Side-chain swaps in a nanobody against a DUF4926 protein

The target is a DUF4926 domain-containing protein from Gemmataceae.

Target sequence: MHTLVAHTKFTFGDRVRFDSEVQKCNGTGEILAITVEVDGSINYLISVPDTEYLYAGILEEEIALLEKDE

Starting nanobody, numbered sequentially along the chain: QVQLVESGGGVVQTGDSLMLSCTVSGHVSRNEPMGWFRQTPRKQREFVAAILQRFDLEIYGNSVKGRFTVSRDNAKNMVYLRMNSLKPEDTAVYFCAVQRNIPTIDLGPGGVDYWGQGTQVTVSS

The two are predicted to dock like this:
Amino acid sequence: MHTLVAHTKFTFGDRVRFDSEVQKCNGTGEILAITVEVDGSINYLISVPDTEYLYAGILEEEIALLEKDE
Amino acid sequence: QVQLVESGGGVVQTGDSLMLSCTVSGHVSRNEPMGWFRQTPRKQREFVAAILQRFDLEIYGNSVKGRFTVSRDNAKNMVYLRMNSLKPEDTAVYFCAVQRNIPTIDLGPGGVDYWGQGTQVTVSS
């Protein structure tokens, strides 16, 4: 058994706004998964409600919490 | 390249459980979503469940959440759908499905690259 400790800006279930130049997508959705790559970088799988699309590879700098400063 | 064969369909009563199996021939990586759709006459294929092994995640359609469970056995190259608390509304032809085009995941029927031939499930009152 191995343990990985990563510091992330977002966690599972967070409602977010995203705008990704890398993945050519934008919208609002919910964090479903967090990936730590071999180089230590972090990206997110985001589910867009009421659609059948999930967007992988979304970077932390491309994301903001929806409920921040409401 | 990839062939999918469903089995386990049949006629059951309301409230029964049933498990469908999908035998996968060919290579499907853990990065490729696999799942189940269903179709009734005169309707488009409806998403039922998917397993996203890359993310250790299972996703369900709203009408089956809490009743159905999707799973995969990589050693046997099999995908399963356990269906509990079956209702007449679950009557349909059930299809196993694979999507290849990562990283954008489309759980609609248009995102599917390989289909099985389907297996009939009939739930009587």

All structures and effects on binding described here are computed predictions, not measurements.

Round 1. T104I/G108S changes two residues in the binder's CDR3. The starting design cannot be placed reliably on the target, so neither old residue has known contacts. The pair is predicted to strengthen binding and becomes the working design. I104 now lies against target Y53 and Y55, and S108 against target E52. Isoleucine probably suits the aromatic rings better than polar threonine, and serine may stiffen the loop, but either swap could be responsible.

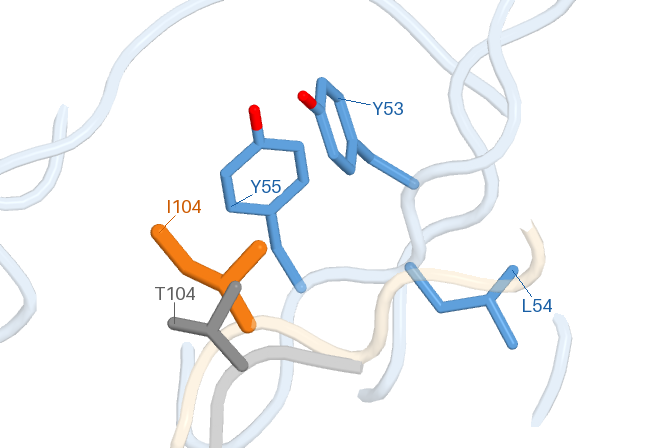
T104I beside target Y53, L54 and Y55, with the old side chain in gray, the new one in orange and target residues in blue. Here and below, any dashes link polar atoms that lie close in one sampled model; some don't hold up in repeat predictions, and the text doesn't count them.

Round 2. P103R/I104T/I105V alters three consecutive CDR3 residues. Binder P103 and I105 form backbone hydrogen bonds with target A56 and L54 respectively, I105 also rests on L54, and I104 meets the two target tyrosines. Predicted affinity is lower, so the working design stays. The variant has no dependable placement, perhaps because it gives up nonpolar surface at both 104 and 105.

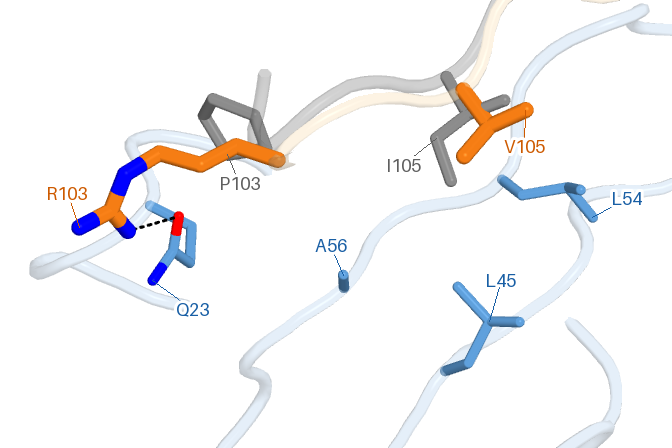
I105V and P103R with target Q23, L45, L54 and A56.

Round 3. L52R/L57I moves to the binder's CDR2, where L52 grazes target L54 and L57 leans on target L32. The variant is expected to be a much weaker binder and is set aside. How it would sit on the target is unclear. Arginine brings a charge toward a nonpolar patch, while isoleucine branches closer to the backbone than leucine, and either could spoil the fit.

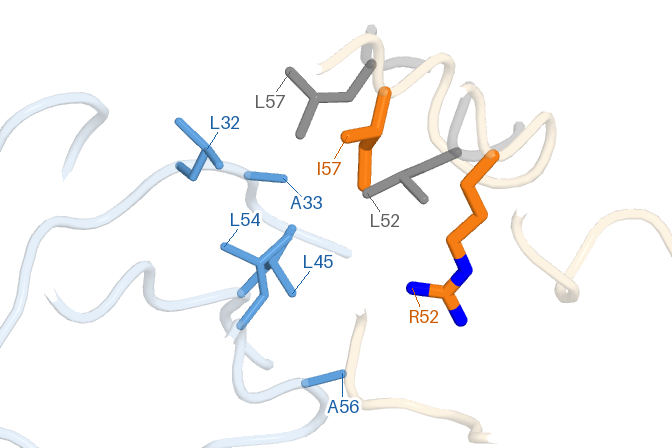
L57I and L52R laid onto the earlier design's pose, near target L32, A33, L45, L54 and A56.

Round 4. F55D/L107E introduces two acids. Binder F55, in CDR2, covers target A33, L45 and A56, and L107, in CDR3, hydrogen-bonds to target E52 backbone to backbone. These swaps are predicted to weaken binding greatly and are dropped. No reliable complex emerges. Aspartate is a poor partner for a hydrophobic patch, and the new glutamate may repel target E52.

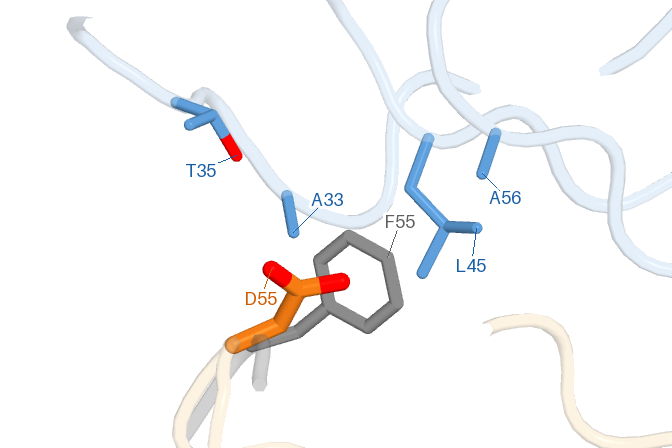
F55D laid onto the earlier design's pose, near target A33, T35, L45 and A56.

Round 5. L107F replaces only the CDR3 leucine whose backbone pairs with target E52. The result is a poorer predicted binder, and leucine stays. The variant's position on the target is uncertain. Phenylalanine can make the same backbone bond and is also hydrophobic, so the likely difficulty is the size or shape of its ring.

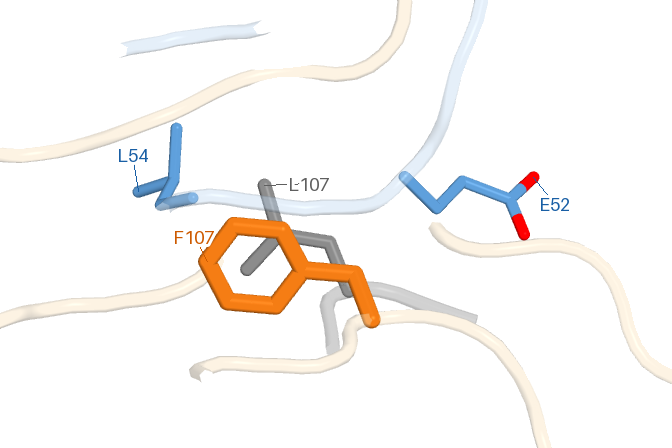
L107F beside target E52 and L54.

Round 6. I59E/L107K/S108N spans two binder loops. I59, in CDR2, touches target L54, while L107 and S108 both meet target E52. Predicted affinity falls sharply, and the working design is unchanged. The binder no longer settles convincingly on the target. A charge next to target L54 is one plausible cause, and any attraction between lysine and target E52 appears insufficient to compensate.

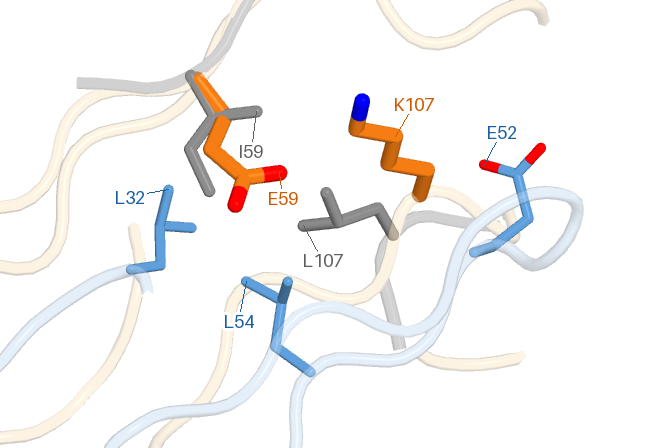
I59E and L107K laid onto the earlier design's pose, near target L32, E52 and L54.

Round 7. P103Y replaces the CDR3 proline, whose only contact is its backbone hydrogen bond with target A56. This swap is expected to enhance affinity greatly and joins the working design. Y103 keeps the backbone bond and also lies against Q23, in a target loop. The gain probably comes from the ring reaching surface that proline cannot, and freeing the backbone from proline's constraint may help too.

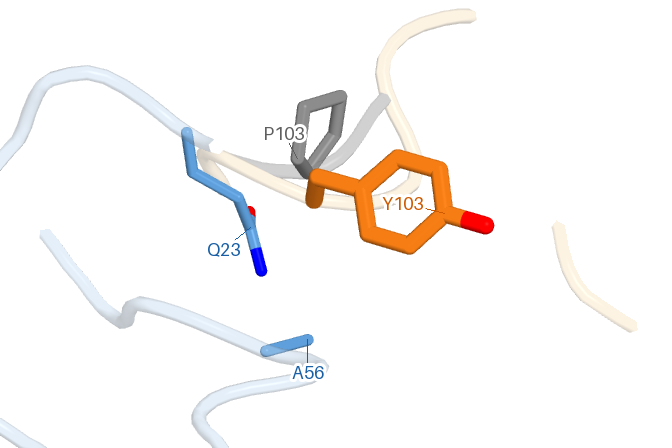
P103Y beside target Q23 and A56.

Round 8. R54K/Y103W/L107K changes one CDR2 residue and two in CDR3. Binder R54 brushes target E37, Y103 meets target Q23 and A56, and L107 now touches target L54 as well as bonding to E52. The combination is a far poorer predicted binder and is discarded. K54 has no lasting contact, but W103 and K107 keep their predecessors' partners, and K107 also presses against target E52. These small differences do not explain so large a loss.

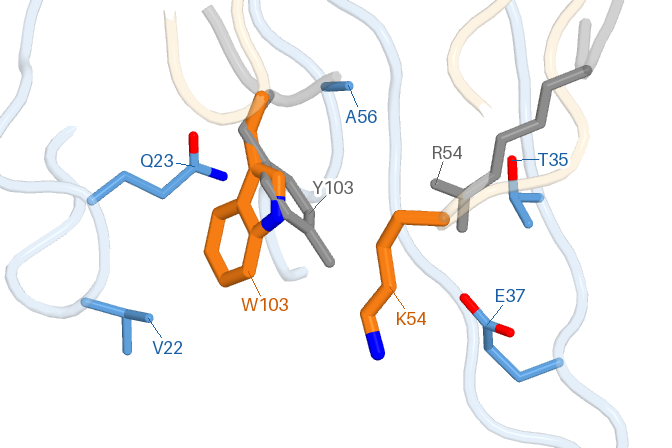
Y103W and R54K with target V22, Q23, T35, E37 and A56.

Round 9. F55W/I105V enlarges the binder's ring over target A33, L45 and A56 and shortens the side chain on target L54. Binding is predicted to weaken, so neither swap is kept. Both new residues retain the old contacts. Elsewhere, binder L107 gains contact with target E52, while binder L57 loses target L32. The larger ring may push CDR2 out of place, or valine may cover target L54 less well.

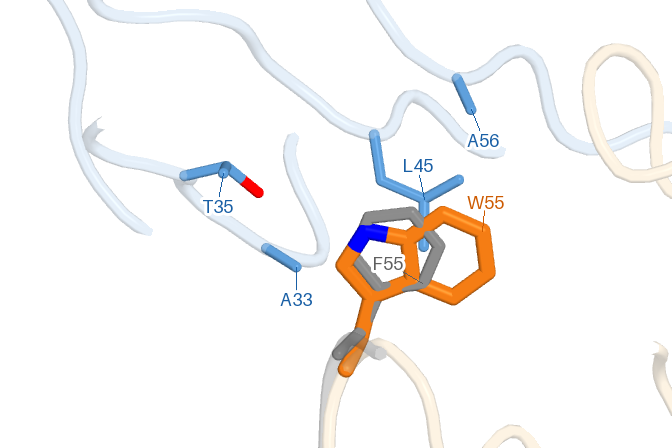
F55W beside target A33, T35, L45 and A56.

Round 10. L57F/D106N/L107H alters the binder's contacts with target L32 (from L57), Y53 (from D106), and E52 and L54 (from L107). Together the swaps are expected to reduce affinity sharply, and the working design stands. The variant cannot be positioned with confidence. Rings replace both leucines and may fit badly, which at 107 would agree with round 5.

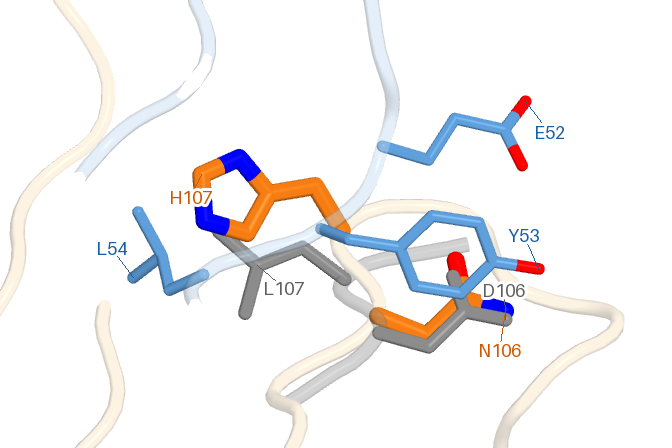
L107H and D106N beside target E52, Y53 and L54.

Round 11. L57R/L107Q puts polar side chains in place of the same two binder leucines, which rest on target L32 and L54 respectively. Predicted affinity is much lower, and both leucines remain. No trustworthy arrangement of the complex results. The loss of two leucine-to-leucine contacts is a likely reason, though their separate shares are unknown.

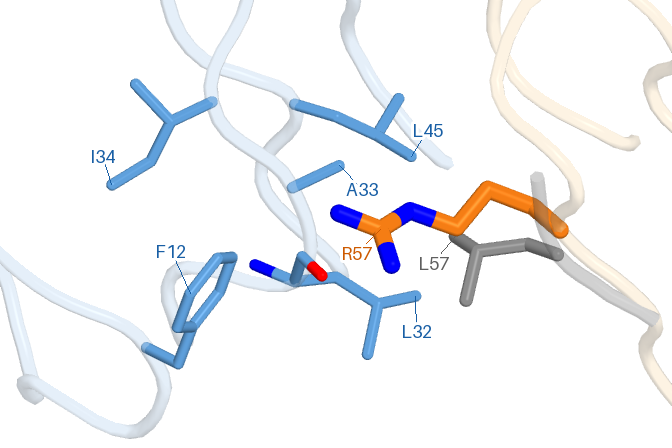
L57R laid onto the earlier design's pose, near target F12, L32, A33, I34 and L45.

Round 12. L57G removes the CDR2 side chain that meets target L32. This variant is expected to be a far weaker binder and is not carried forward. G57 makes no persistent contact, and a new hydrogen bond involving the backbone, between binder S108 and target E52, does not make up for it. The leucine's hydrophobic contact therefore seems important, although glycine may also loosen the loop.

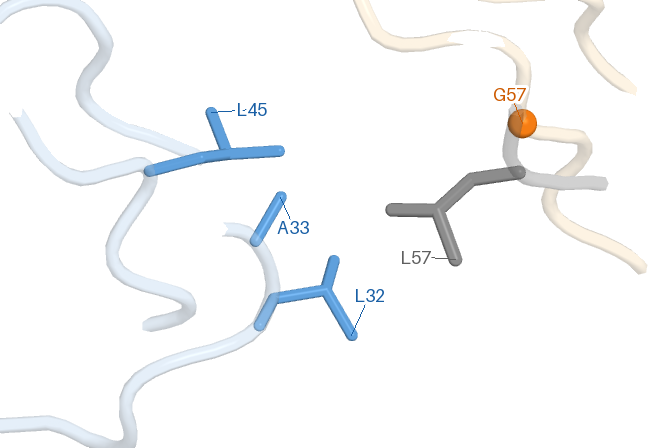
L57G with target L32, A33 and L45.

Round 13. F55M exchanges the CDR2 ring over target A33, L45 and A56 for a flexible nonpolar chain. It is predicted to weaken binding, so phenylalanine stays. M55 reaches target A33 and L45 but misses A56, and binder I59 loses touch with target L54. Alongside the aspartate and tryptophan variants, this suggests that the patch favors phenylalanine's shape as well as its hydrophobicity.

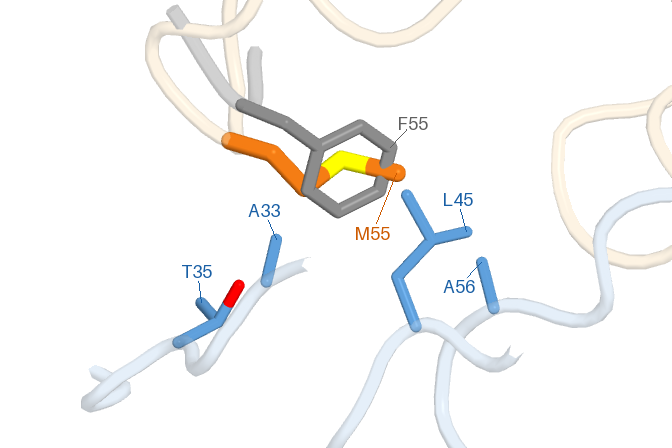
F55M beside target A33, T35, L45 and A56.

Round 14. I59W/Y103R/S108A changes the binder residues that touch target L54, Q23 and E52, in that order. The outcome is a much poorer predicted binder, and the swaps are dropped. Its binding geometry is unresolved. Giving up the tyrosine from round 7 probably contributes, and tryptophan may be too bulky beside target L54.

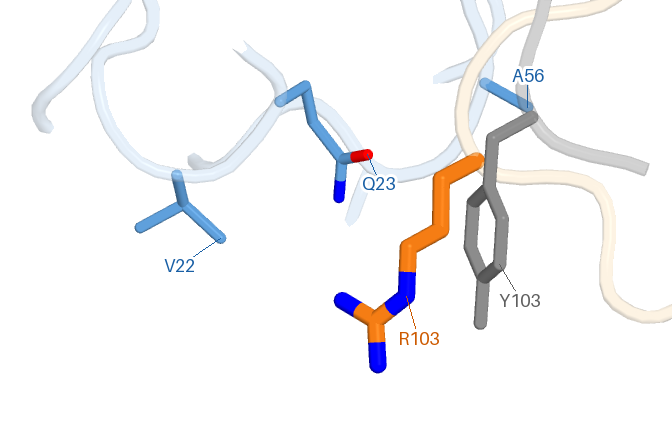
Y103R beside target V22, Q23 and A56.

Round 15. I59K/D106L/L107H replaces both binder I59 and L107, which touch target L54, along with D106, which lies against target Y53. Predicted affinity drops steeply, leaving the working design as it is. The variant finds no convincing position on the target. More polar neighbors may suit target L54 poorly, and the effect of leucine at 106 cannot be separated out.

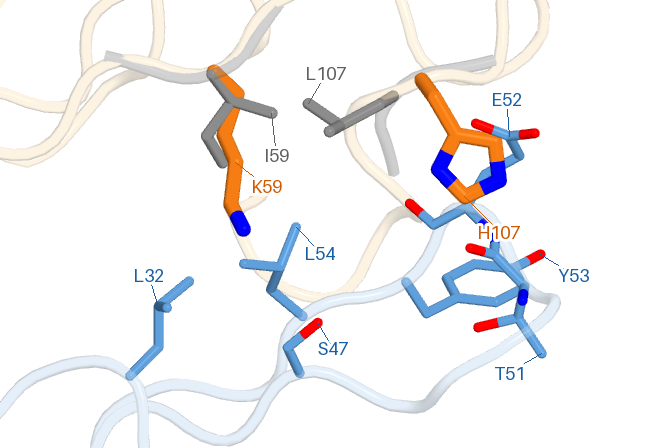
I59K and L107H laid onto the earlier design's pose, near target L32, E52, Y53 and L54.

Round 16. I105A trims the CDR3 residue that meets target L54 through both its side chain and a backbone hydrogen bond. The swap is expected to reduce affinity greatly, and isoleucine is retained. The complex can no longer be modelled reliably. Since alanine has the same backbone groups, the hydrogen bond probably needs hydrophobic bulk beside it. The smaller predicted losses in both variants containing valine here fit that reading.

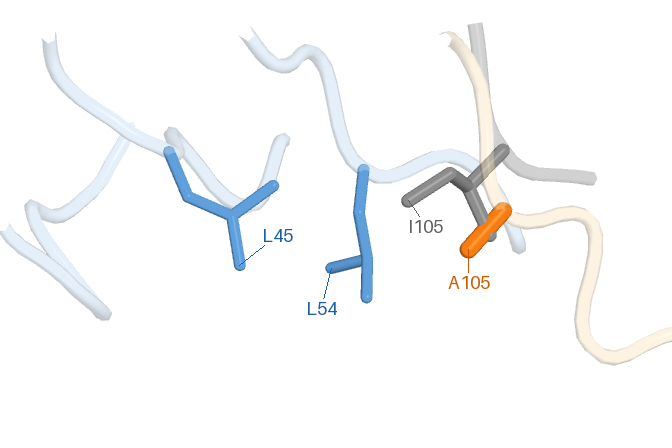
I105A with target L45 and L54.

Round 17. N31Y/D106R/V112A combines a CDR1 swap with two in CDR3. Binder N31 and V112 have no consistent target contacts, while D106 rests on target Y53. Predicted affinity is higher, and all three swaps enter the working design. R106 keeps the Y53 contact, lies along target E52 and forms a salt bridge with it. Binder L107 also gains contact with E52, and S108 hydrogen-bonds to it. Reversing the charge near this glutamate is the likeliest explanation, although Y31 and A112, which still make no regular contact, could help indirectly.

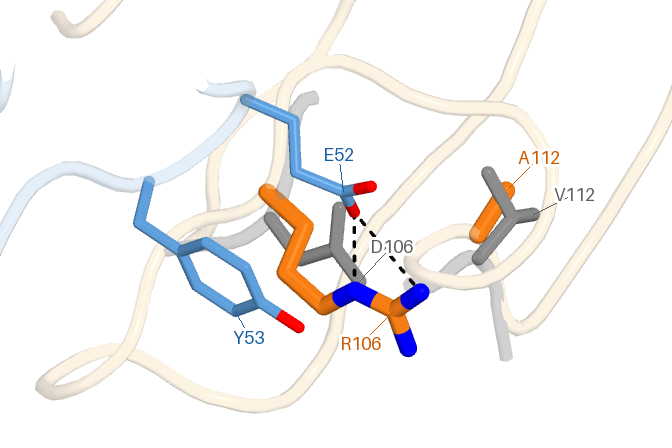
D106R and V112A, with target E52 and Y53.

Round 18. L52Y places a ring in CDR2 where the binder's leucine only lightly touches target L45 and L54. Binding is predicted to weaken greatly, so leucine stays. The variant's placement is unreliable. Even a residue with little contact can have little room to grow, and tyrosine may crowd the target or neighboring binder residues.

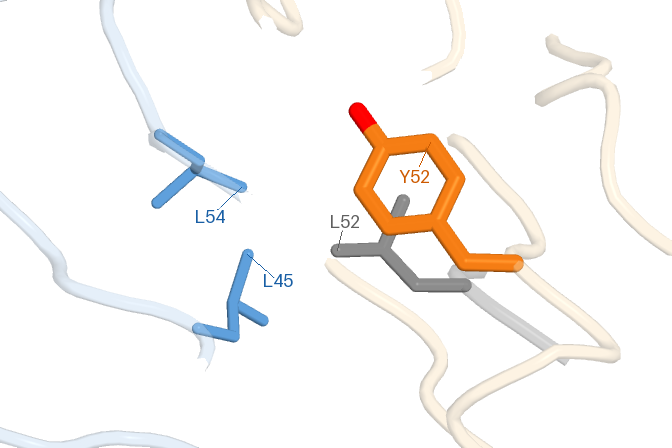
L52Y beside target L45 and L54.

Round 19. E32Y changes a CDR1 glutamate that has no sustained contact with the target. Predicted affinity is essentially unchanged, and the swap is not adopted. Y32 does not engage the target either, which probably explains why neither the lost charge nor the added ring has much effect.

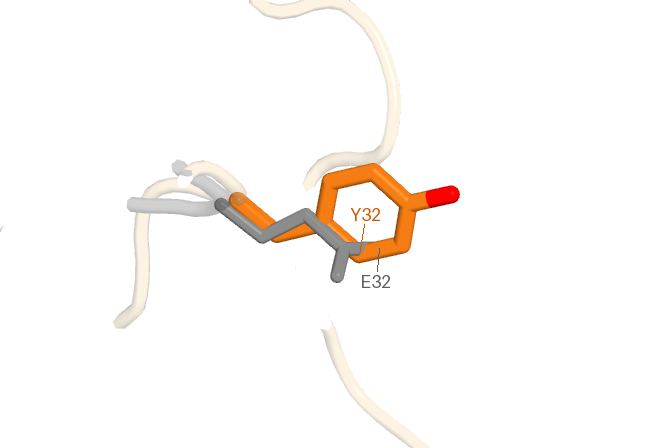
E32Y, with no target residue close enough to be drawn.

The best design overall is the one from round 17, carrying N31Y/P103Y/T104I/D106R/G108S/V112A. It is expected to be a much stronger binder than the starting nanobody, although its modelled interface is only moderately certain.

Final sequence: QVQLVESGGGVVQTGDSLMLSCTVSGHVSRYEPMGWFRQTPRKQREFVAAILQRFDLEIYGNSVKGRFTVSRDNAKNMVYLRMNSLKPEDTAVYFCAVQRNIYIIRLSPGGADYWGQGTQVTVSS

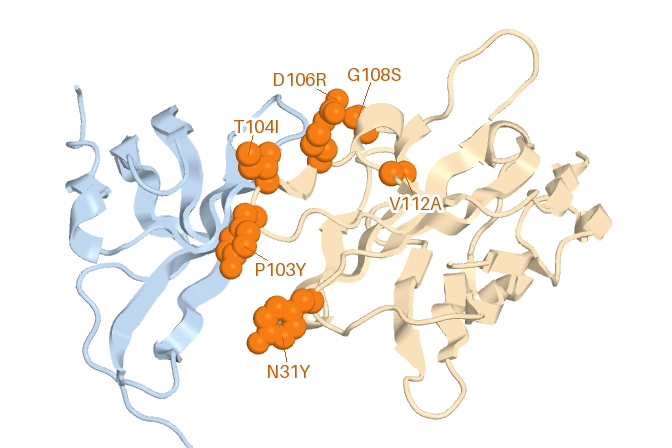
The whole final complex, with the target in pale blue, the binder in pale orange and the side chains that differ from the start as orange spheres.

The predictions favor a CDR3 that pairs with the target strand around L54 and the adjoining loop, through backbone hydrogen bonds from binder 103, 105 and 107 to target A56, L54 and E52. Along this stretch, the clearest preferences are tyrosine at binder 103 against target Q23, and isoleucine at 105 and leucine at 107 against target L54. Isoleucine at binder 104 appears to suit target Y53 and Y55, and arginine at 106 and serine at 108 give target E52 charged and polar partners, though these three were only tested alongside other swaps.

In CDR2, the predictions favor closely fitted hydrophobic side chains: phenylalanine at binder 55 over target A33, L45 and A56, leucine at 57 on target L32, and leucine at 52 near target L45 and L54. Isoleucine at binder 59 also meets target L54, with support only from combined swaps.

The predictions argue against shrinking binder 57 or 105, putting rings at 52 or 107, or replacing the ring at 55 with a flexible chain. Every variant with a charge at binder 52, 55, 57, 59 or 107 also has lower predicted affinity, although each carries other swaps. Charge looks most useful where it has a partner, as binder R106 does in target E52.